Client: The target is the Activator of Hsp90 ATPase homologue 1/2-like C-terminal domain-containing protein from Pseudomonadota.

Target sequence: MSATVPSLTLVRRLRAPPARVFEAWSSAEGLAGWFGPHHTRVEAAEVDARAGGRFRVVLREDNGARHEVGGRYTEVTPGEGLAFTWAWHSAPERESRVTIRLRAVAEGTELTLTHDRFADADTAGRHRRGWTESLERLAALVEGHGA

Starting minibinder: REAMIKVKLERIDGLYVFFLNTGKIVEVDLPKEEIEGKSRDEIKALLAERLADLFNVREDEIEFLD

Consultant: Every structure and binding effect discussed here is inferred by computation, not measured.

Client: Which binds more strongly, the starting design or its Leu15→Tyr variant?

Consultant: The variant is predicted to be stronger, and it becomes the template. Leu15, on the binder's second strand, only grazes target Arg12 and Thr132. Tyrosine packs against both and reaches Glu136 on a target helix, forming a hydrogen bond. A longer side chain with a polar tip seems to suit this charged patch.

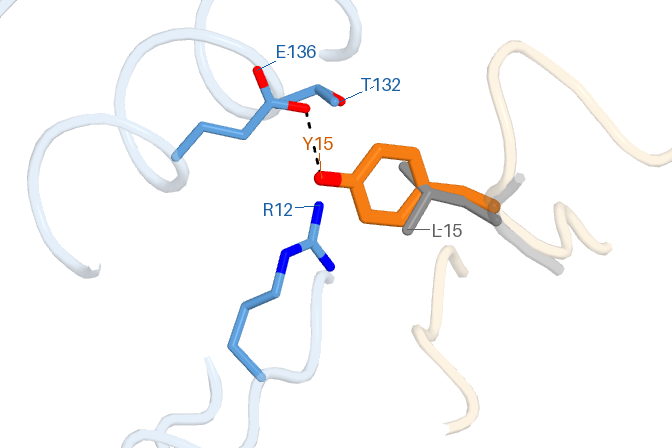
Leu15→Tyr, with the old side chain gray, the new one orange and target Arg12, Thr132 and Glu136 blue. The close-ups each come from a single predicted structure, whose polar contacts are dashed; some don't hold up in repeat predictions, and the text doesn't count them.

Client: Does Tyr15→Leu/Asp29→Thr/Leu54→Met improve binding?

Consultant: No, predicted binding is far worse. In the template, Tyr15 bonds to target Glu136, Asp29 rests on target Arg12, and Leu54 on the binder's first helix covers target Thr9 and Val11. The variant has no reliable placement, so its contacts can't be read, and no single change can be blamed.

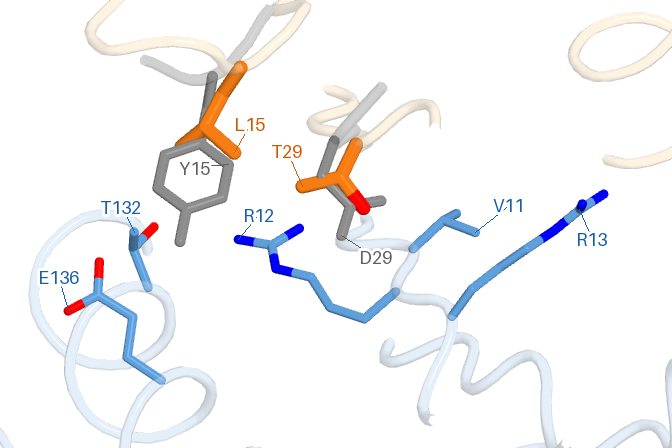
Tyr15→Leu/Asp29→Thr near target Val11, Arg12, Arg13, Thr132 and Glu136.

Client: Would Val17→Gln/Lys24→Tyr/Glu27→Gln tighten or loosen the grip?

Consultant: Loosen it greatly, the predictions say, leaving no trustworthy bound arrangement. Binder Val17 and Lys24 hardly reach the target, but Glu27, on the third strand, forms salt bridges with target Arg12 and Arg128 and a hydrogen bond to Thr132. Glutamine lacks the charge for those bridges, a plausible cause, though it isn't tested alone.

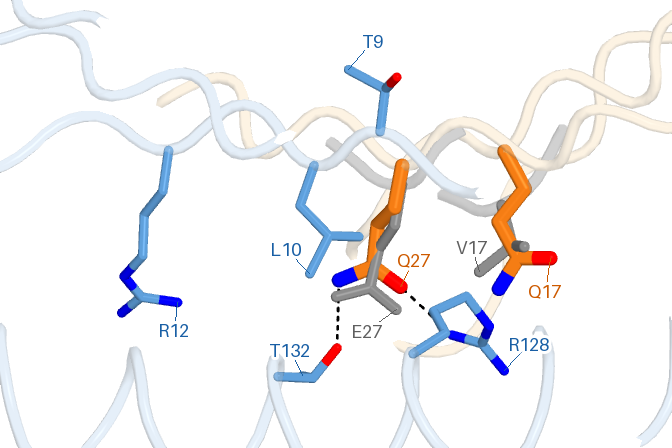
Glu27→Gln/Val17→Gln near target Arg12, Arg128 and Thr132.

Client: Which way does binding move with Ile12→Val/Tyr15→Phe/Ile25→Thr?

Consultant: Steeply downward, as modelled. Phe15 still packs on target Arg12 and Thr132 but has no hydroxyl for Glu136. Thr25, on the third strand, keeps the backbone hydrogen bonds to target Ser7 and Thr9 but gives up isoleucine's packing on Leu8. Binder position 12 loses a faint touch on target Arg128. Both the polar and the hydrophobic losses may contribute.

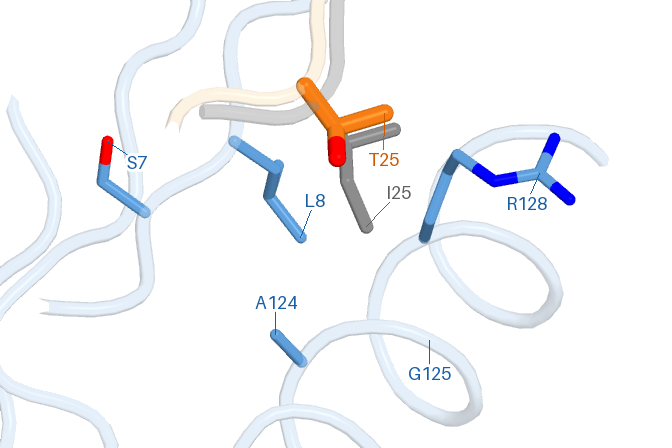
Ile25→Thr near target Ser7, Leu8 and Arg128.

Client: Does Lys24→Ser/Ile25→Tyr/Leu54→Met bind less well than the template?

Consultant: Yes, much less well in the prediction. Ser24 gains hydrogen bonds to target Ser7, but the bulky Tyr25 leaves target Leu8 for Ala124 and Gly125, and Met54 only brushes target Thr9 and Val11. The new polar contacts apparently can't make up for poorer packing along the target's strand.

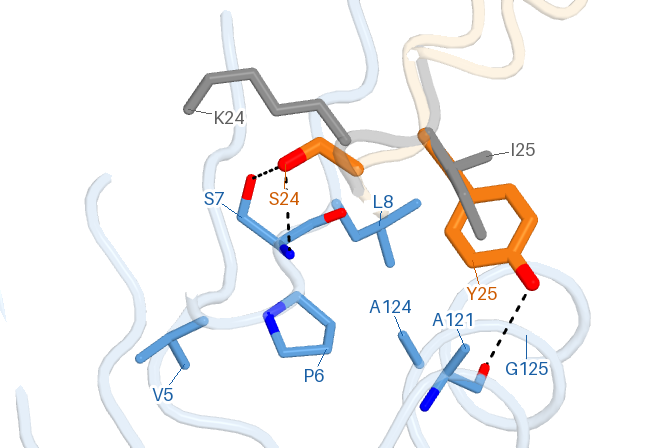
Ile25→Tyr/Lys24→Ser near target Ser7, Leu8, Ala124 and Gly125.

Client: How does Val26→Leu/Glu27→Leu/Leu54→Thr rank against the template?

Consultant: The template is predicted to bind far more strongly, and the variant finds no convincing position. Binder Val26 and Leu54 normally pack on target Thr9, with Leu54 also covering Val11. Both change shape, while Leu27 offers no charge to the two target arginines. Any of these could matter.

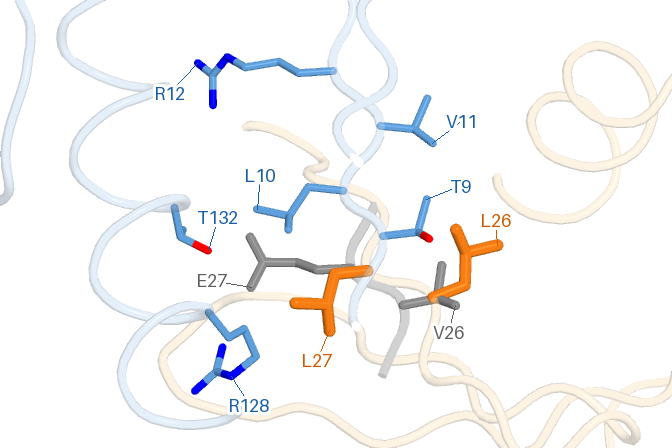
Glu27→Leu/Val26→Leu near target Thr9, Leu10, Arg12 and Arg128.

Client: Does Arg50→Tyr make the binder bind better?

Consultant: No, computed binding is worse. Arg50, on the binder's first helix, sits close to the like charge of target Arg13. Tyrosine removes that pairing and packs on target Val11. That sounds favorable, so the contacts don't explain the loss.

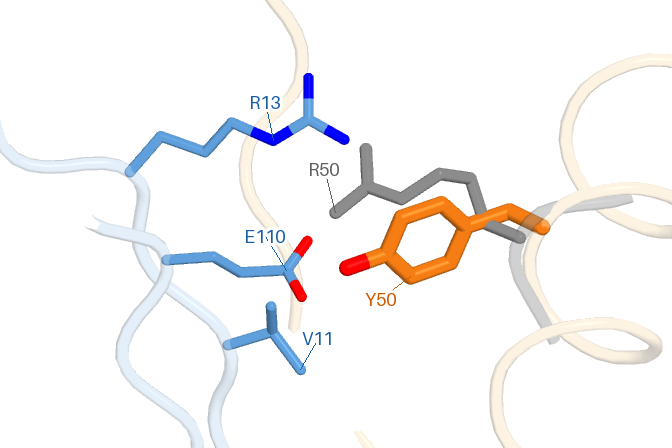
Arg50→Tyr near target Val11, Arg13 and Glu110.

Client: Would Tyr15→Trp tighten or loosen the hold?

Consultant: It is expected to loosen it. Tryptophan packs on the same target residues, Arg12, Thr132 and Glu136, but makes no hydrogen bond to Glu136, and binder Asp29 loses contact with target Arg12. Extra ring area seems a poor substitute for a well-placed hydroxyl.

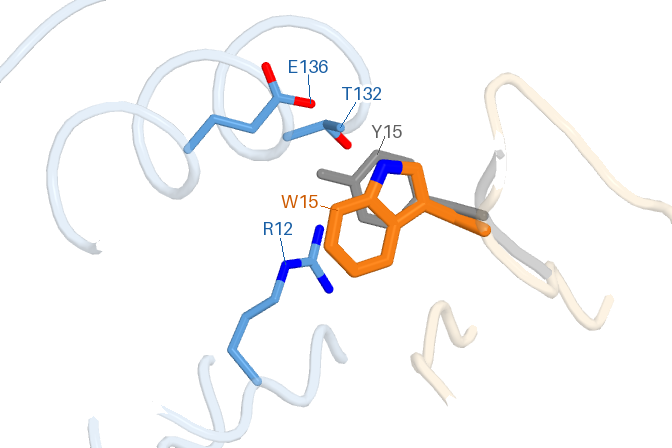
Tyr15→Trp near target Arg12, Thr132 and Glu136.

Client: In which direction does Glu27→Asp shift binding?

Consultant: Downward, by prediction. Aspartate keeps the salt bridges to target Arg12 and Arg128 and the hydrogen bond to Thr132, and even adds a backbone bond to Arg12. Its packing shifts from Thr132 to Arg128. The contacts show no clear cause, though a side chain one carbon shorter may meet these partners less comfortably.

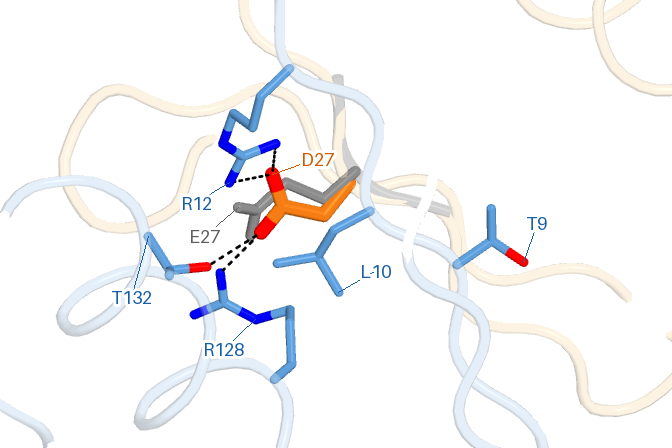
Glu27→Asp near target Leu10, Arg12, Arg128 and Thr132.

Client: Is Asp29→Thr a weaker binder than the template?

Consultant: Yes, it is modelled as weaker. Either side chain packs on target Arg12 from the binder's third strand, but the variant loses the salt bridge between binder Glu34 and target Arg13. Removing a negative charge beside two arginines may also cost something.

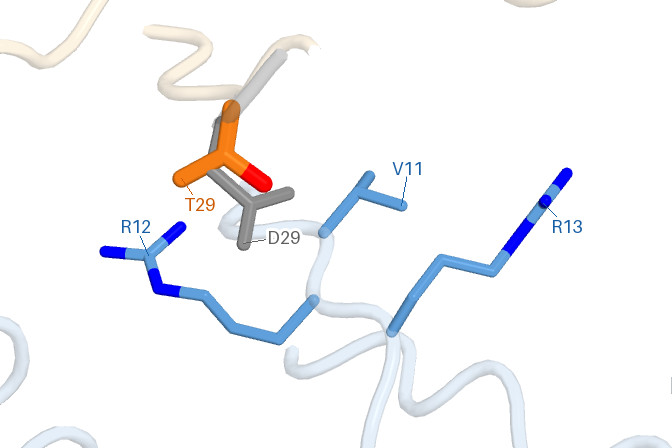
Asp29→Thr near target Val11, Arg12 and Arg13.

Client: Which is stronger, Thr22→Ser/Lys24→His/Glu59→Pro or the template?

Consultant: Neither; their predicted binding looks equivalent, and the template stays. His24 adds hydrogen bonds to target Ser7 and Thr9 and packs on Ser7 and Leu8. However, binder loop position 22 loses its backbone bond to target Val5, and Pro59 makes no lasting contact. Gains and losses may cancel.

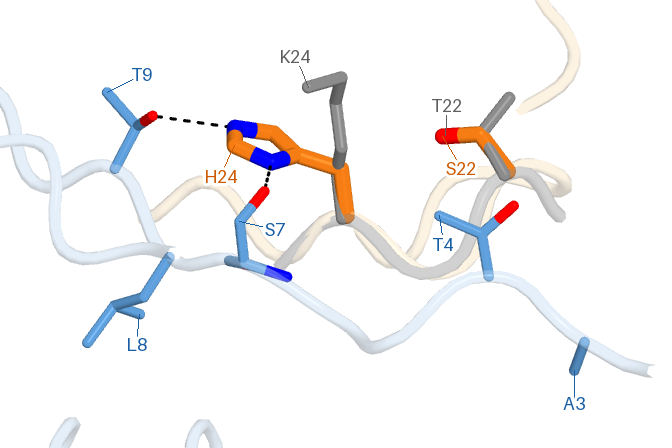
Lys24→His/Thr22→Ser near target Thr4, Ser7, Leu8 and Thr9.

Client: Does binding improve with Thr22→Glu/Glu27→Ile/Glu34→Tyr?

Consultant: No, it is predicted to be far worse, with no dependable docking. Thr22, whose backbone bonds to target Val5, is replaced, and so are both glutamates that pair with target Arg12, Arg128 and Arg13. Losing those charges is a reasonable suspect, but the effects can't be separated.

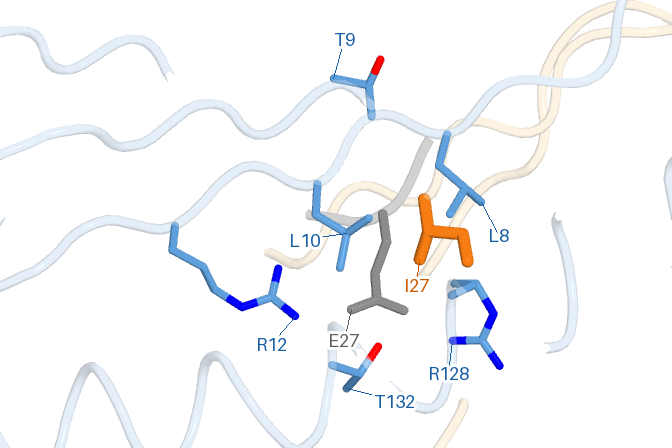
Glu27→Ile, with the variant laid onto the template's pose, near target Arg12, Arg128 and Thr132.

Client: Would Arg1→Ser/Lys24→Asp tighten or loosen the grip?

Consultant: Tighten it, according to the modelling, so this becomes the template. Lys24 barely reaches the target, whereas Asp24 hydrogen-bonds to both the side chain and backbone of target Ser7. Binder Asp29 also gains backbone bonds to target Val11 and Arg13, and binder Arg50 forms a salt bridge with target Glu110. Position 1 has no steady contact either way. Serine and histidine at 24 also reach Ser7 without an overall gain, so shedding two positive charges against an arginine-rich target may be part of the benefit.

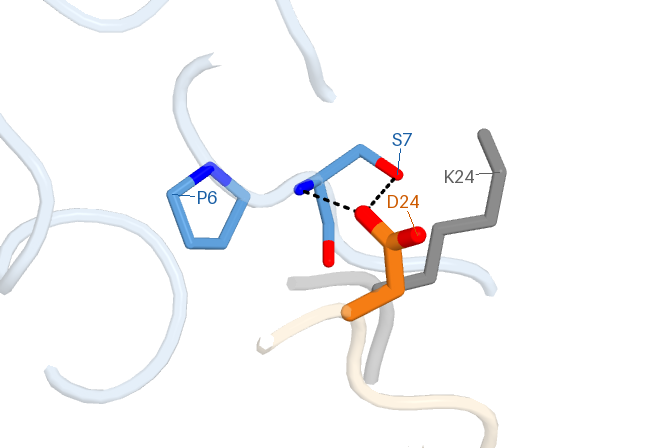
Lys24→Asp near target Pro6 and Ser7.

Client: For Val28→Ile/Glu61→Gln/Asp66→Asn, which way does binding go?

Consultant: Upward in the prediction, and all three carry forward. Ile28, on the third strand, packs on target Val11 as valine does, perhaps more snugly with its extra carbon. Binder loop positions 61 and 66 stay out of steady contact, while binder Asp53 gains a salt bridge to target Arg103 but nears the like charge of Glu110. The source of the gain is uncertain.

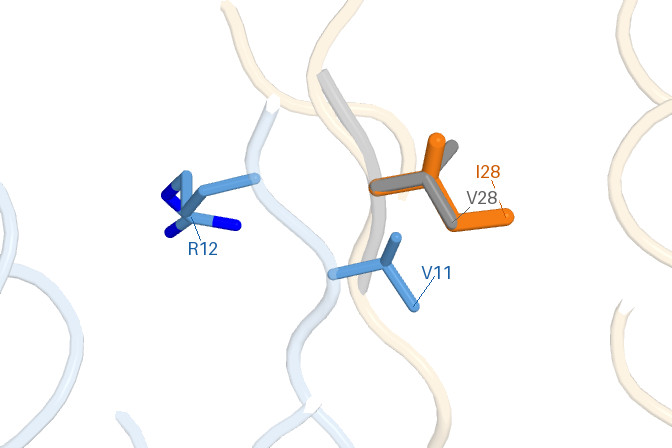
Val28→Ile near target Val11 and Arg12.

Client: Does Phe18→Met/Arg50→Tyr/Leu54→Ile bind less well?

Consultant: No, it is predicted to bind better, and it becomes the template. Tyr50 gives up arginine's salt bridge to target Glu110 but packs on Val11 and Glu110 and hydrogen-bonds to Arg13 and Glu110. Ile54 keeps only target Thr9, Met18 makes no steady contact, and binder Pro31 now rests on target Arg13. On the earlier template, Arg50→Tyr alone lacks those hydrogen bonds and ranks lower, so its value appears to depend on its surroundings, possibly on room left at Val11 by Ile54.

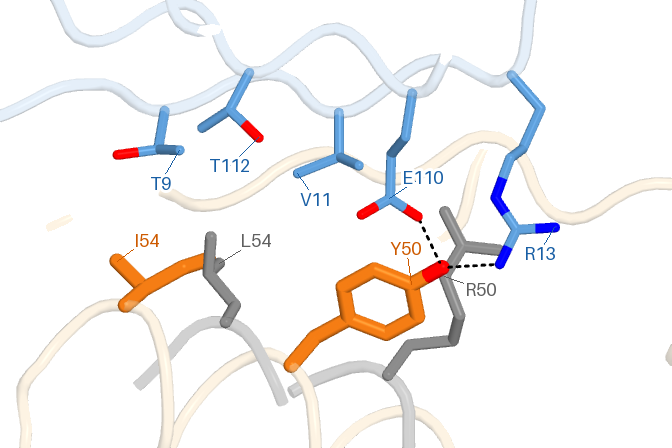
Arg50→Tyr/Leu54→Ile near target Thr9, Val11, Arg13 and Glu110.

Client: How does Tyr15→Gln/Asp24→Lys/Gln61→Glu compare with the template?

Consultant: The template is far stronger, as computed. Gln15 only skims target Arg12 and Thr132 and misses Glu136, while Lys24 gives up the hydrogen bonds to target Ser7. Glu61 has no steady contact, and binder Tyr50 loses its hold on target Glu110. Several separate footholds go at once, which may explain the size of the drop.

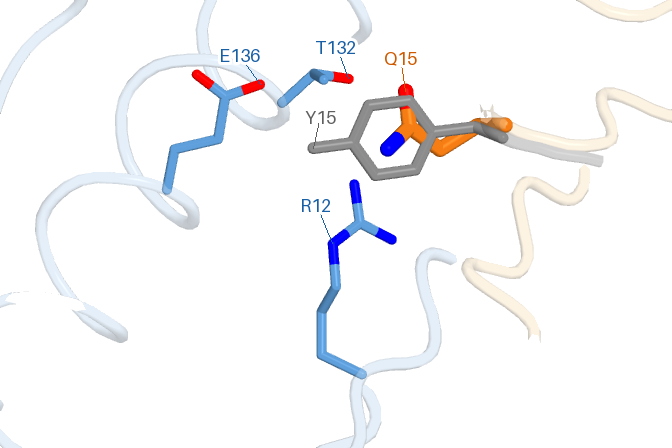
Tyr15→Gln near target Arg12, Thr132 and Glu136.

Client: Does Thr22→Ser/Tyr50→Arg/Ile54→Gln give better binding?

Consultant: No, predicted binding is worse, so the template stays. Arg50 restores the salt bridge to target Glu110 but again sits near Arg13's positive charge and loses the packing on Val11. Binder Pro31 also leaves target Arg13. Gln54 still touches target Thr9, and position 22 grazes target Pro6 either way. With neither 50 nor 54 covering Val11, lost hydrophobic contact is a plausible cause.

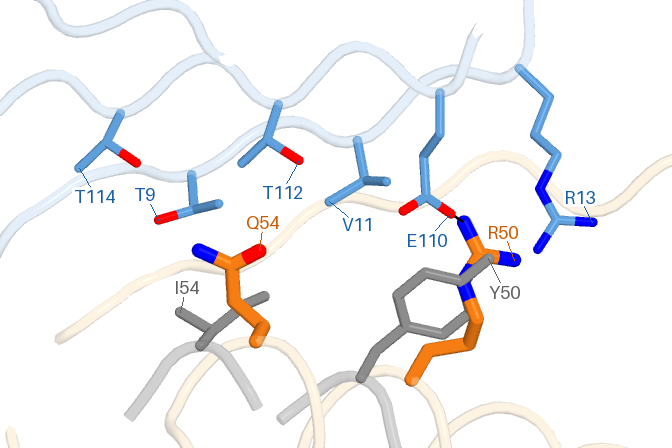
Tyr50→Arg/Ile54→Gln near target Thr9, Val11, Arg13 and Glu110.

Client: Which design is best overall?

Consultant: The template carrying Arg1→Ser/Leu15→Tyr/Phe18→Met/Lys24→Asp/Val28→Ile/Arg50→Tyr/Leu54→Ile/Glu61→Gln/Asp66→Asn. It is predicted to bind far better than the start, with a confidently modelled interface.

Its sequence: SEAMIKVKLERIDGYYVMFLNTGDIVEIDLPKEEIEGKSRDEIKALLAEYLADIFNVREDQIEFLN

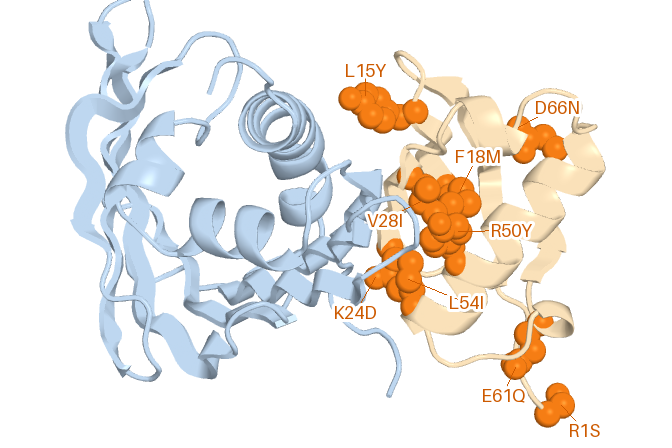
The whole final complex, with the target pale blue, the binder pale orange and side chains that differ from the start as orange spheres.

Client: What does this target want from a binder?

Consultant: The predictions favor a strand whose backbone pairs with target Ser7, Thr9 and Val11 through binder positions 25, 27 and 29. Along it, they favor aliphatic side chains: Ile25 on target Leu8, Val26 on Thr9 and Ile28 on Val11, with the helix's Ile54 also on Thr9.

They also favor acids facing the target's arginines: binder Glu27 between Arg12 and Arg128, Asp29 beside Arg12, and Glu34 at Arg13. Binder Asp24 supplies hydrogen bonds to target Ser7. Tyrosine suits position 15, where it packs and bonds to target Glu136, and suits 50 when its surroundings let it bond to target Arg13 and Glu110.

They argue against shortening Glu27, putting threonine at 29 or trading Tyr15 for another ring. Neutralizing Glu27, replacing Ile25 and restoring Lys24 also look risky, though that evidence comes only from combined changes.